User: The target is glutaredoxin from Micrococcaceae.

Target sequence: MALEVTVHTKDACGECVKTKNALNLRQVPHQTIHVADDQVEKIEQLRDIAEQMGVGATMPFVQVIDTTTGEAEQWFGHRPDKIVEHITTKRSRKQS

Starting minibinder: SYSFEDLAEKVSASQESLDDFADAVERGEVTIRTEEDAERAADKFVEFRDANDNPATAEQWENLHNFLKSYGASDKVLDRFFRIVFRKLA

A model of the two together, with the target as the first chain:
Amino acid sequence: MALEVTVHTKDACGECVKTKNALNLRQVPHQTIHVADDQVEKIEQLRDIAEQMGVGATMPFVQVIDTTTGEAEQWFGHRPDKIVEHITTKRSRKQS
Amino acid sequence: SYSFEDLAEKVSASQESLDDFADAVERGEVTIRTEEDAERAADKFVEFRDANDNPATAEQWENLHNFLKSYGASDKVLDRFFRIVFRKLA
């Protein structure tokens, strides 16, 4: 089983640091995409995604794709509950 | 003083132990902001500690350090936390 985890970050983002540290501690490989303040189109795309989800576009933005099933999850902010539910739990379920 | 290599060699703790402890920090069950917190947090780590054939590596101990720092622990608090863990389990 392989999860593709992508973390979108911005400058001066403590929540981004918490998310990356949580993933690193759990040895979760992930790609980081830095969104610079002048990338106006990318920022607007993220705001549109957050609006469609009914949430605020507070960084980080995290995407998880299960490459075996094609299932995808995404969220904004540092969400340890989502990390457990969609990353840590999926990695461990193969053992039972 | 200790190093992350010393922790990996001398503190028998599984990777799962570090994960369980980190979960408690994220749930707010463990606070790691003051030196007084460091002793209570170390006692909690001892409760979660389990040794098995999958021990935490030096890199994982360093990752725990960085994780705790993101939850507000100063370098001084972290030093105290890890010294207490080392003293109790090494």

All structures and binding outcomes here are computed, and none is measured.

What does the binder substitution Ser70Tyr do?

Expert: Computed binding goes down sharply. Ser70, on binder helix 4, rests against target Lys18. The variant cannot be placed reliably on the target, so its contacts are unknown, but an aromatic ring may be too bulky for this spot.

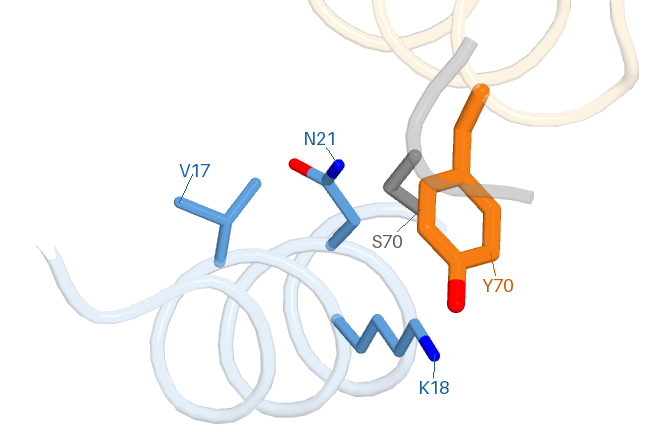
Ser70Tyr, with the old side chain gray, the new one orange, and target Val17, Lys18 and Asn21 blue. Each close-up shows one of several predicted models, with close polar atoms joined by dashes; the discussion ignores those that don't recur across predictions.

User: What about Asp19Ile with Ala22Leu?

Expert: The pair sends computed binding down. Both original residues sit on binder helix 2 and only graze target Leu25 and Arg26. Larger hydrophobic groups might fit poorly beside the charged arginine, though the new pose is uncertain and neither substitution can be blamed alone.

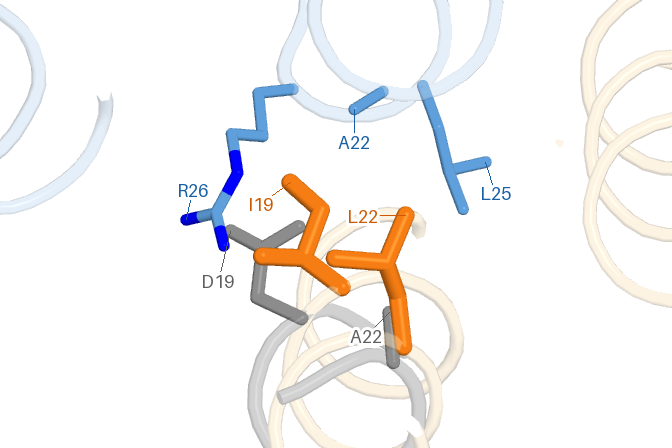
Asp19Ile and Ala22Leu near target Ala22, Leu25 and Arg26.

User: And Asp19Glu with Asn63Trp?

Expert: Computed binding goes down. Binder Asp19 hardly reaches the target, whereas Asn63, on helix 4, hydrogen-bonds to the backbone of target Asn24 and lies against that residue and Leu25. No dependable pose emerges, but replacing this compact amide with a large indole plausibly costs the bond.

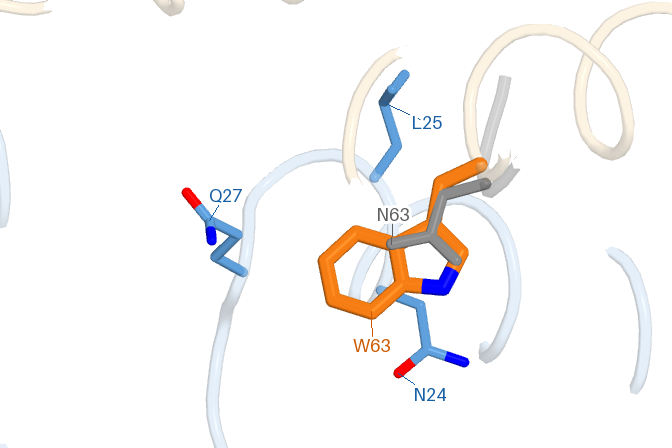
Asn63Trp beside target Asn24, Leu25 and Gln27.

User: How does Gln60His fare?

Expert: It brings computed binding down. Gln60, on binder helix 4, leans on target Gln27. Where the histidine settles is unclear; its shorter, stiffer side chain may follow that polar neighbor less well than a flexible amide.

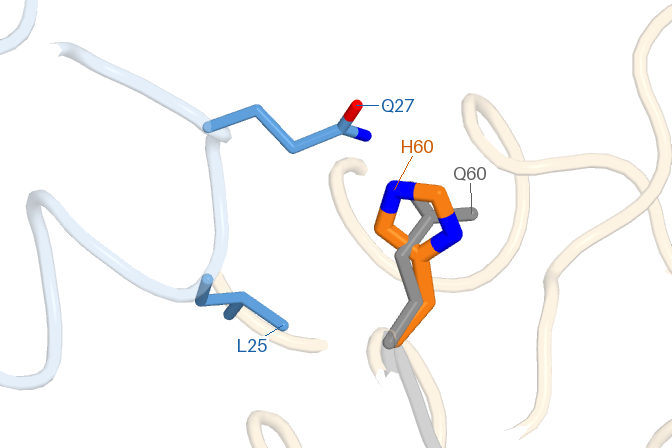
Gln60His with target Leu25 and Gln27.

User: What happens with Gln15Glu and Glu26Asp?

Expert: Computed binding goes down. On binder helix 2, Gln15 hydrogen-bonds to target Gln27, while Glu26 forms a salt bridge with target Arg26 and touches Pro80. The new contacts are unresolved. Glutamate at 15 lacks the amide's hydrogen-bond donor, and aspartate at 26 keeps the charge with less reach, so either could matter.

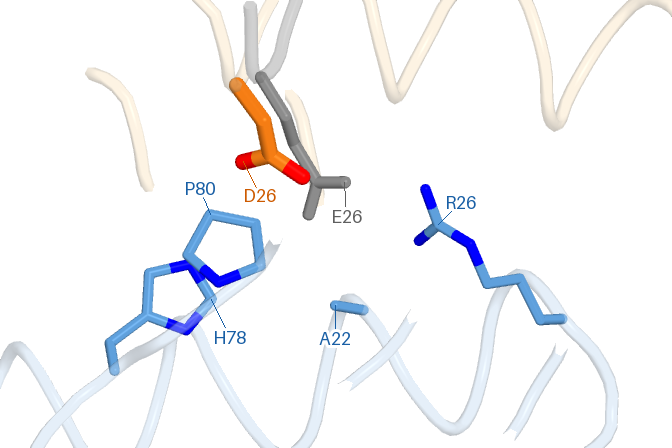
Glu26Asp among target Ala22, Arg26, His78 and Pro80.

User: What of Asp19Ser plus Leu64Glu?

Expert: With these, computed binding goes down. Binder Asp19 is peripheral, but Leu64, on helix 4, makes a hydrophobic contact with target Leu25. The variant has no trustworthy pose, though pressing a carboxylate against leucine is a likely penalty.

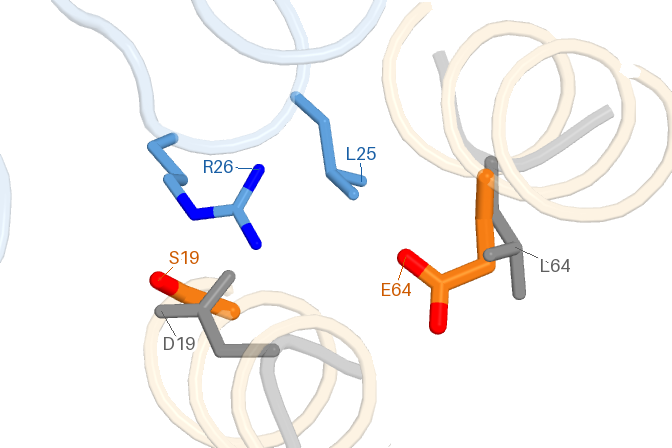
Asp19Ser and Leu64Glu near target Leu25 and Arg26.

User: How about Glu26Ser with Asn63Ile?

Expert: Computed binding goes down steeply. Serine cannot reproduce binder Glu26's salt bridge to target Arg26, and isoleucine's side chain cannot make binder Asn63's hydrogen bond to the target backbone. Losing a polar anchor on each helix could explain the drop, although the resulting arrangement is uncertain.

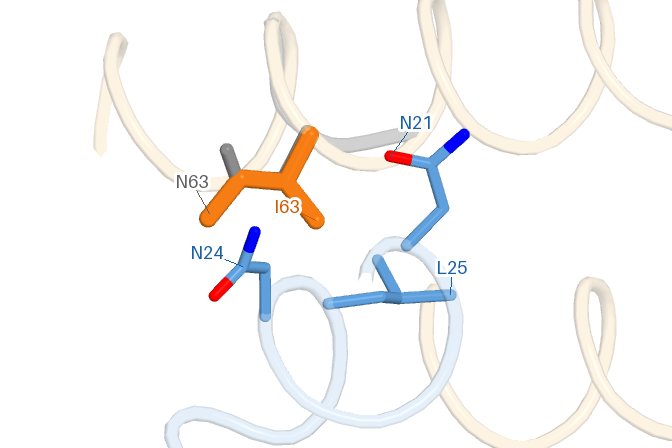
Asn63Ile, overlaid on the earlier design's pose, with target Asn21, Asn24 and Leu25.

User: And Glu26Asp together with Ser70Asp?

Expert: Computed binding moves down. Aspartate at binder position 70 could in principle attract target Lys18, the serine's neighbor, but no reliable pose supports that pairing. Both variants carrying Glu26Asp lose ground, suggesting that reach toward target Arg26 matters, though neither isolates it.

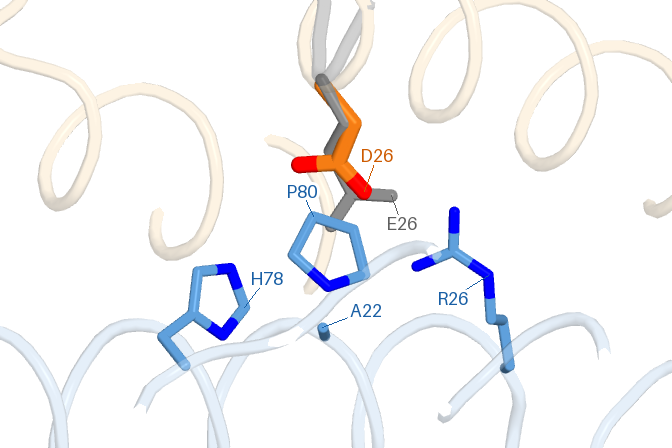
Glu26Asp, superimposed on the earlier design's pose, with target Ala22, Arg26, His78 and Pro80.

User: What do Leu64Phe and Phe67Ile do?

Expert: They drive computed binding far down. On binder helix 4, Leu64 meets target Leu25, and Phe67 covers target Ala22 and Leu25. Both positions stay hydrophobic, yet the variant finds no convincing placement. Shape probably matters here, including which position holds the ring.

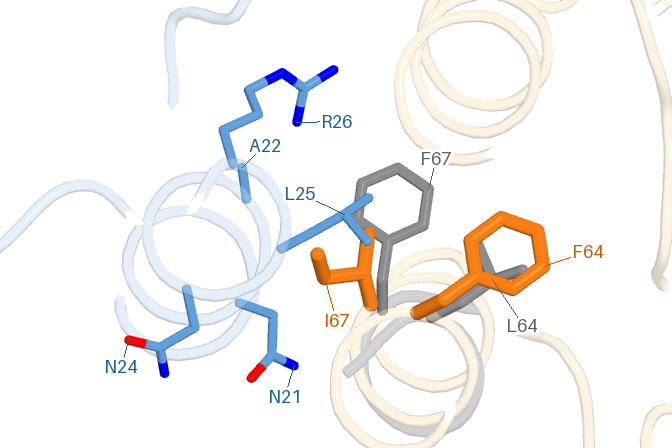
Leu64Phe and Phe67Ile, overlaid on the earlier design's pose, near target Asn21, Ala22 and Leu25.

User: What about Tyr71Lys?

Expert: Computed binding goes down by a wide margin. Tyr71, on binder helix 4, hydrogen-bonds to target His78. The lysine's contacts cannot be assigned, but a flexible, positive chain seems a poor substitute for a hydroxyl held in place by a rigid ring.

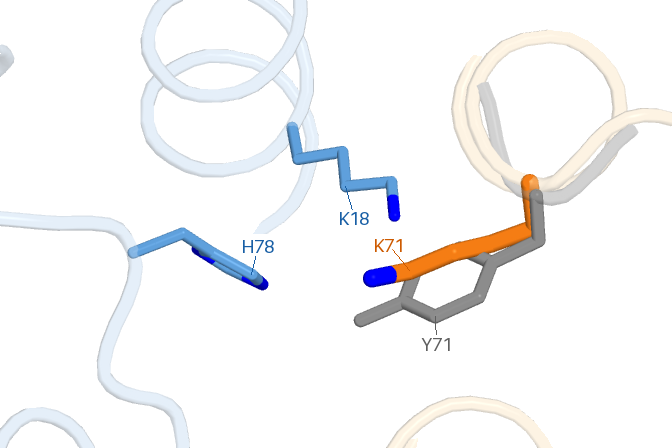
Tyr71Lys, laid over the earlier design's pose, with target Lys18 and His78.

User: And Asp19Tyr with Phe67His?

Expert: Computed binding goes down, leaving the starting design as the running best. Histidine is more polar than binder Phe67 and may suit target Ala22 and Leu25 less well, while tyrosine adds bulk where binder Asp19 scarcely made contact. Their effects cannot be separated, and the pose is doubtful.

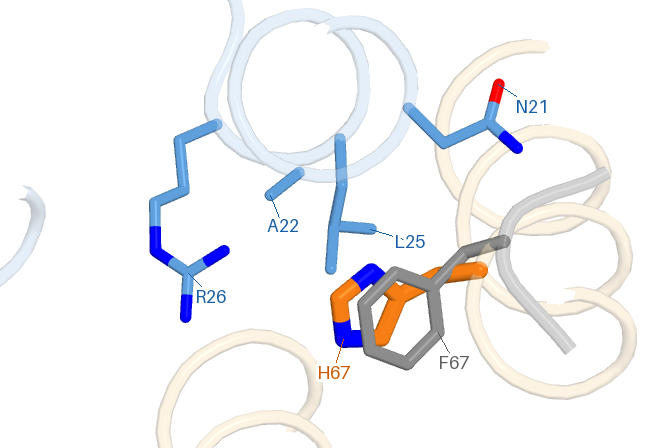
Phe67His beside target Asn21, Ala22, Leu25 and Arg26.

User: What does Asp50Glu do?

Expert: Computed binding goes up, and this variant becomes the running best. Position 50 lies in a binder loop, where neither aspartate nor glutamate touches the target consistently. The contacts do not explain the gain.

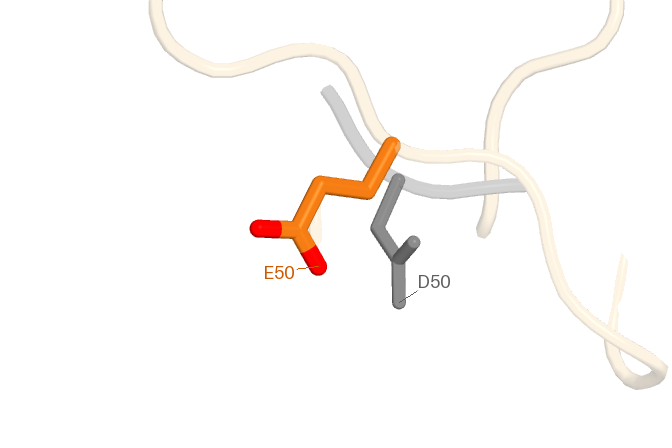
Asp50Glu, with no target residue near enough to draw.

User: What if Asp19Glu and Ala56Val are added to that?

Expert: Computed binding goes up again, and both join the running best. Where binder Asp19 only brushed the target, Glu19 lies against target Arg26, plausibly thanks to its extra methylene. Binder Leu18 and Ala22 also gain contact with target Leu25, and binder Gln15 settles against target Gln27. Loop position 56 makes no lasting contact before or after. Glu19 offers the visible explanation, but it is not tested alone, and its earlier pairing with Asn63Trp lost ground.

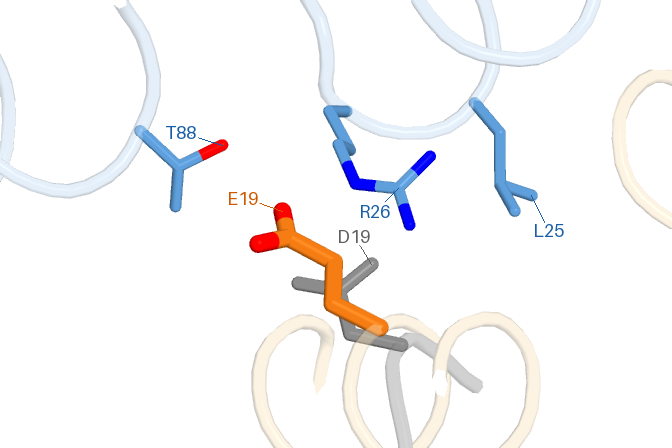
Asp19Glu with target Leu25, Arg26 and Thr88.

User: How do Asp23Asn and Phe86Leu fare?

Expert: They take computed binding up, and the running best keeps both. On binder helix 2, Asp23's salt bridge to target Arg26 becomes a hydrogen bond from Asn23. With binder Glu19 and Glu26 already around that arginine, a neutral amide may ease the crowding of negative charge. Position 86, on binder helix 5, has no persistent target contact with either side chain, but an indirect contribution remains possible.

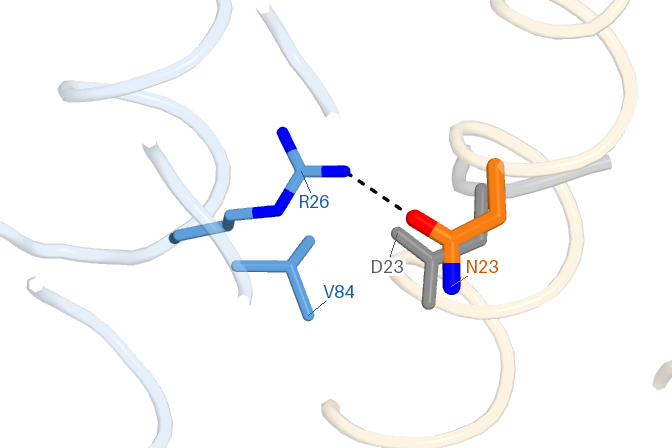
Asp23Asn near target Arg26 and Val84.

User: What about Ala22Glu with Leu64Asp?

Expert: Computed binding goes down heavily against the running best. Binder Ala22 and Leu64 both sit against target Leu25. The variant's placement is unreliable, but carboxylates there would probably shed water at a cost that a nonpolar partner cannot repay.

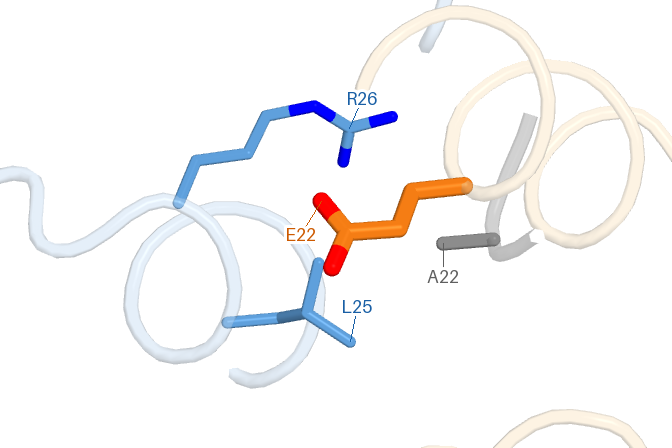
Ala22Glu, overlaid on the earlier design's pose, with target Leu25 and Arg26.

User: And Glu19Asp with Ala22Val?

Expert: Here computed binding goes far down. Aspartate shortens the binder side chain that reaches target Arg26, and valine adds a branch where alanine fits against target Leu25. Without a dependable pose, lost reach and crowding both remain candidates.

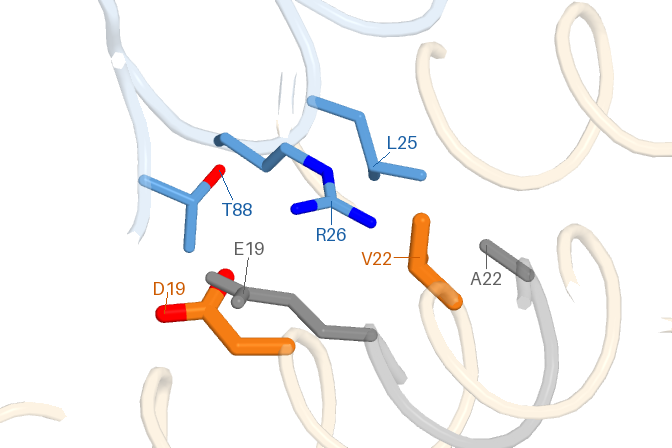
Glu19Asp and Ala22Val near target Leu25, Arg26 and Thr88.

User: Which design is best overall?

Expert: The one carrying Asp19Glu, Asp23Asn, Asp50Glu, Ala56Val and Phe86Leu. Its computed binding is far above the starting design's, and its interface is predicted with confidence.

Final sequence: SYSFEDLAEKVSASQESLEDFANAVERGEVTIRTEEDAERAADKFVEFREANDNPVTAEQWENLHNFLKSYGASDKVLDRFFRIVLRKLA

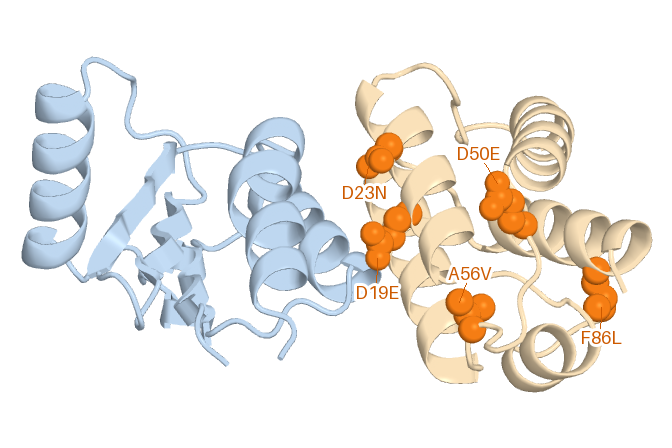
The final complex, with the target pale blue, the binder pale orange and side chains that differ from the start as orange spheres.

User: What does this target want from a binder?

Expert: The predictions favor two helices that combine a nonpolar fit around target Leu25 with polar partners for target Arg26. Binder Ala22, Leu64 and Phe67 supply the fit through a small, an aliphatic and an aromatic side chain. Around the arginine, the favored binder set is long, acidic Glu19 and Glu26 with neutral Asn23.

Hydrogen bonds complete the interface. Binder amides Gln15 and Asn63 reach the target backbone at Leu25 and Asn24, respectively, and binder Gln60 pairs with target Gln27. Binder Asn66's backbone and the small Ser70 engage target Asn21, while binder Tyr71 meets target His78.

Single substitutions argue against a bulky ring at binder position 70, lysine at 71 and histidine at 60. Paired ones suggest, less firmly, avoiding charge or extra bulk at 22 and 64, shorter side chains at 19 and 26, and loss of the amide at 63 or the phenyl ring at 67. The predictions also favor glutamate at loop position 50, for reasons the contacts do not reveal.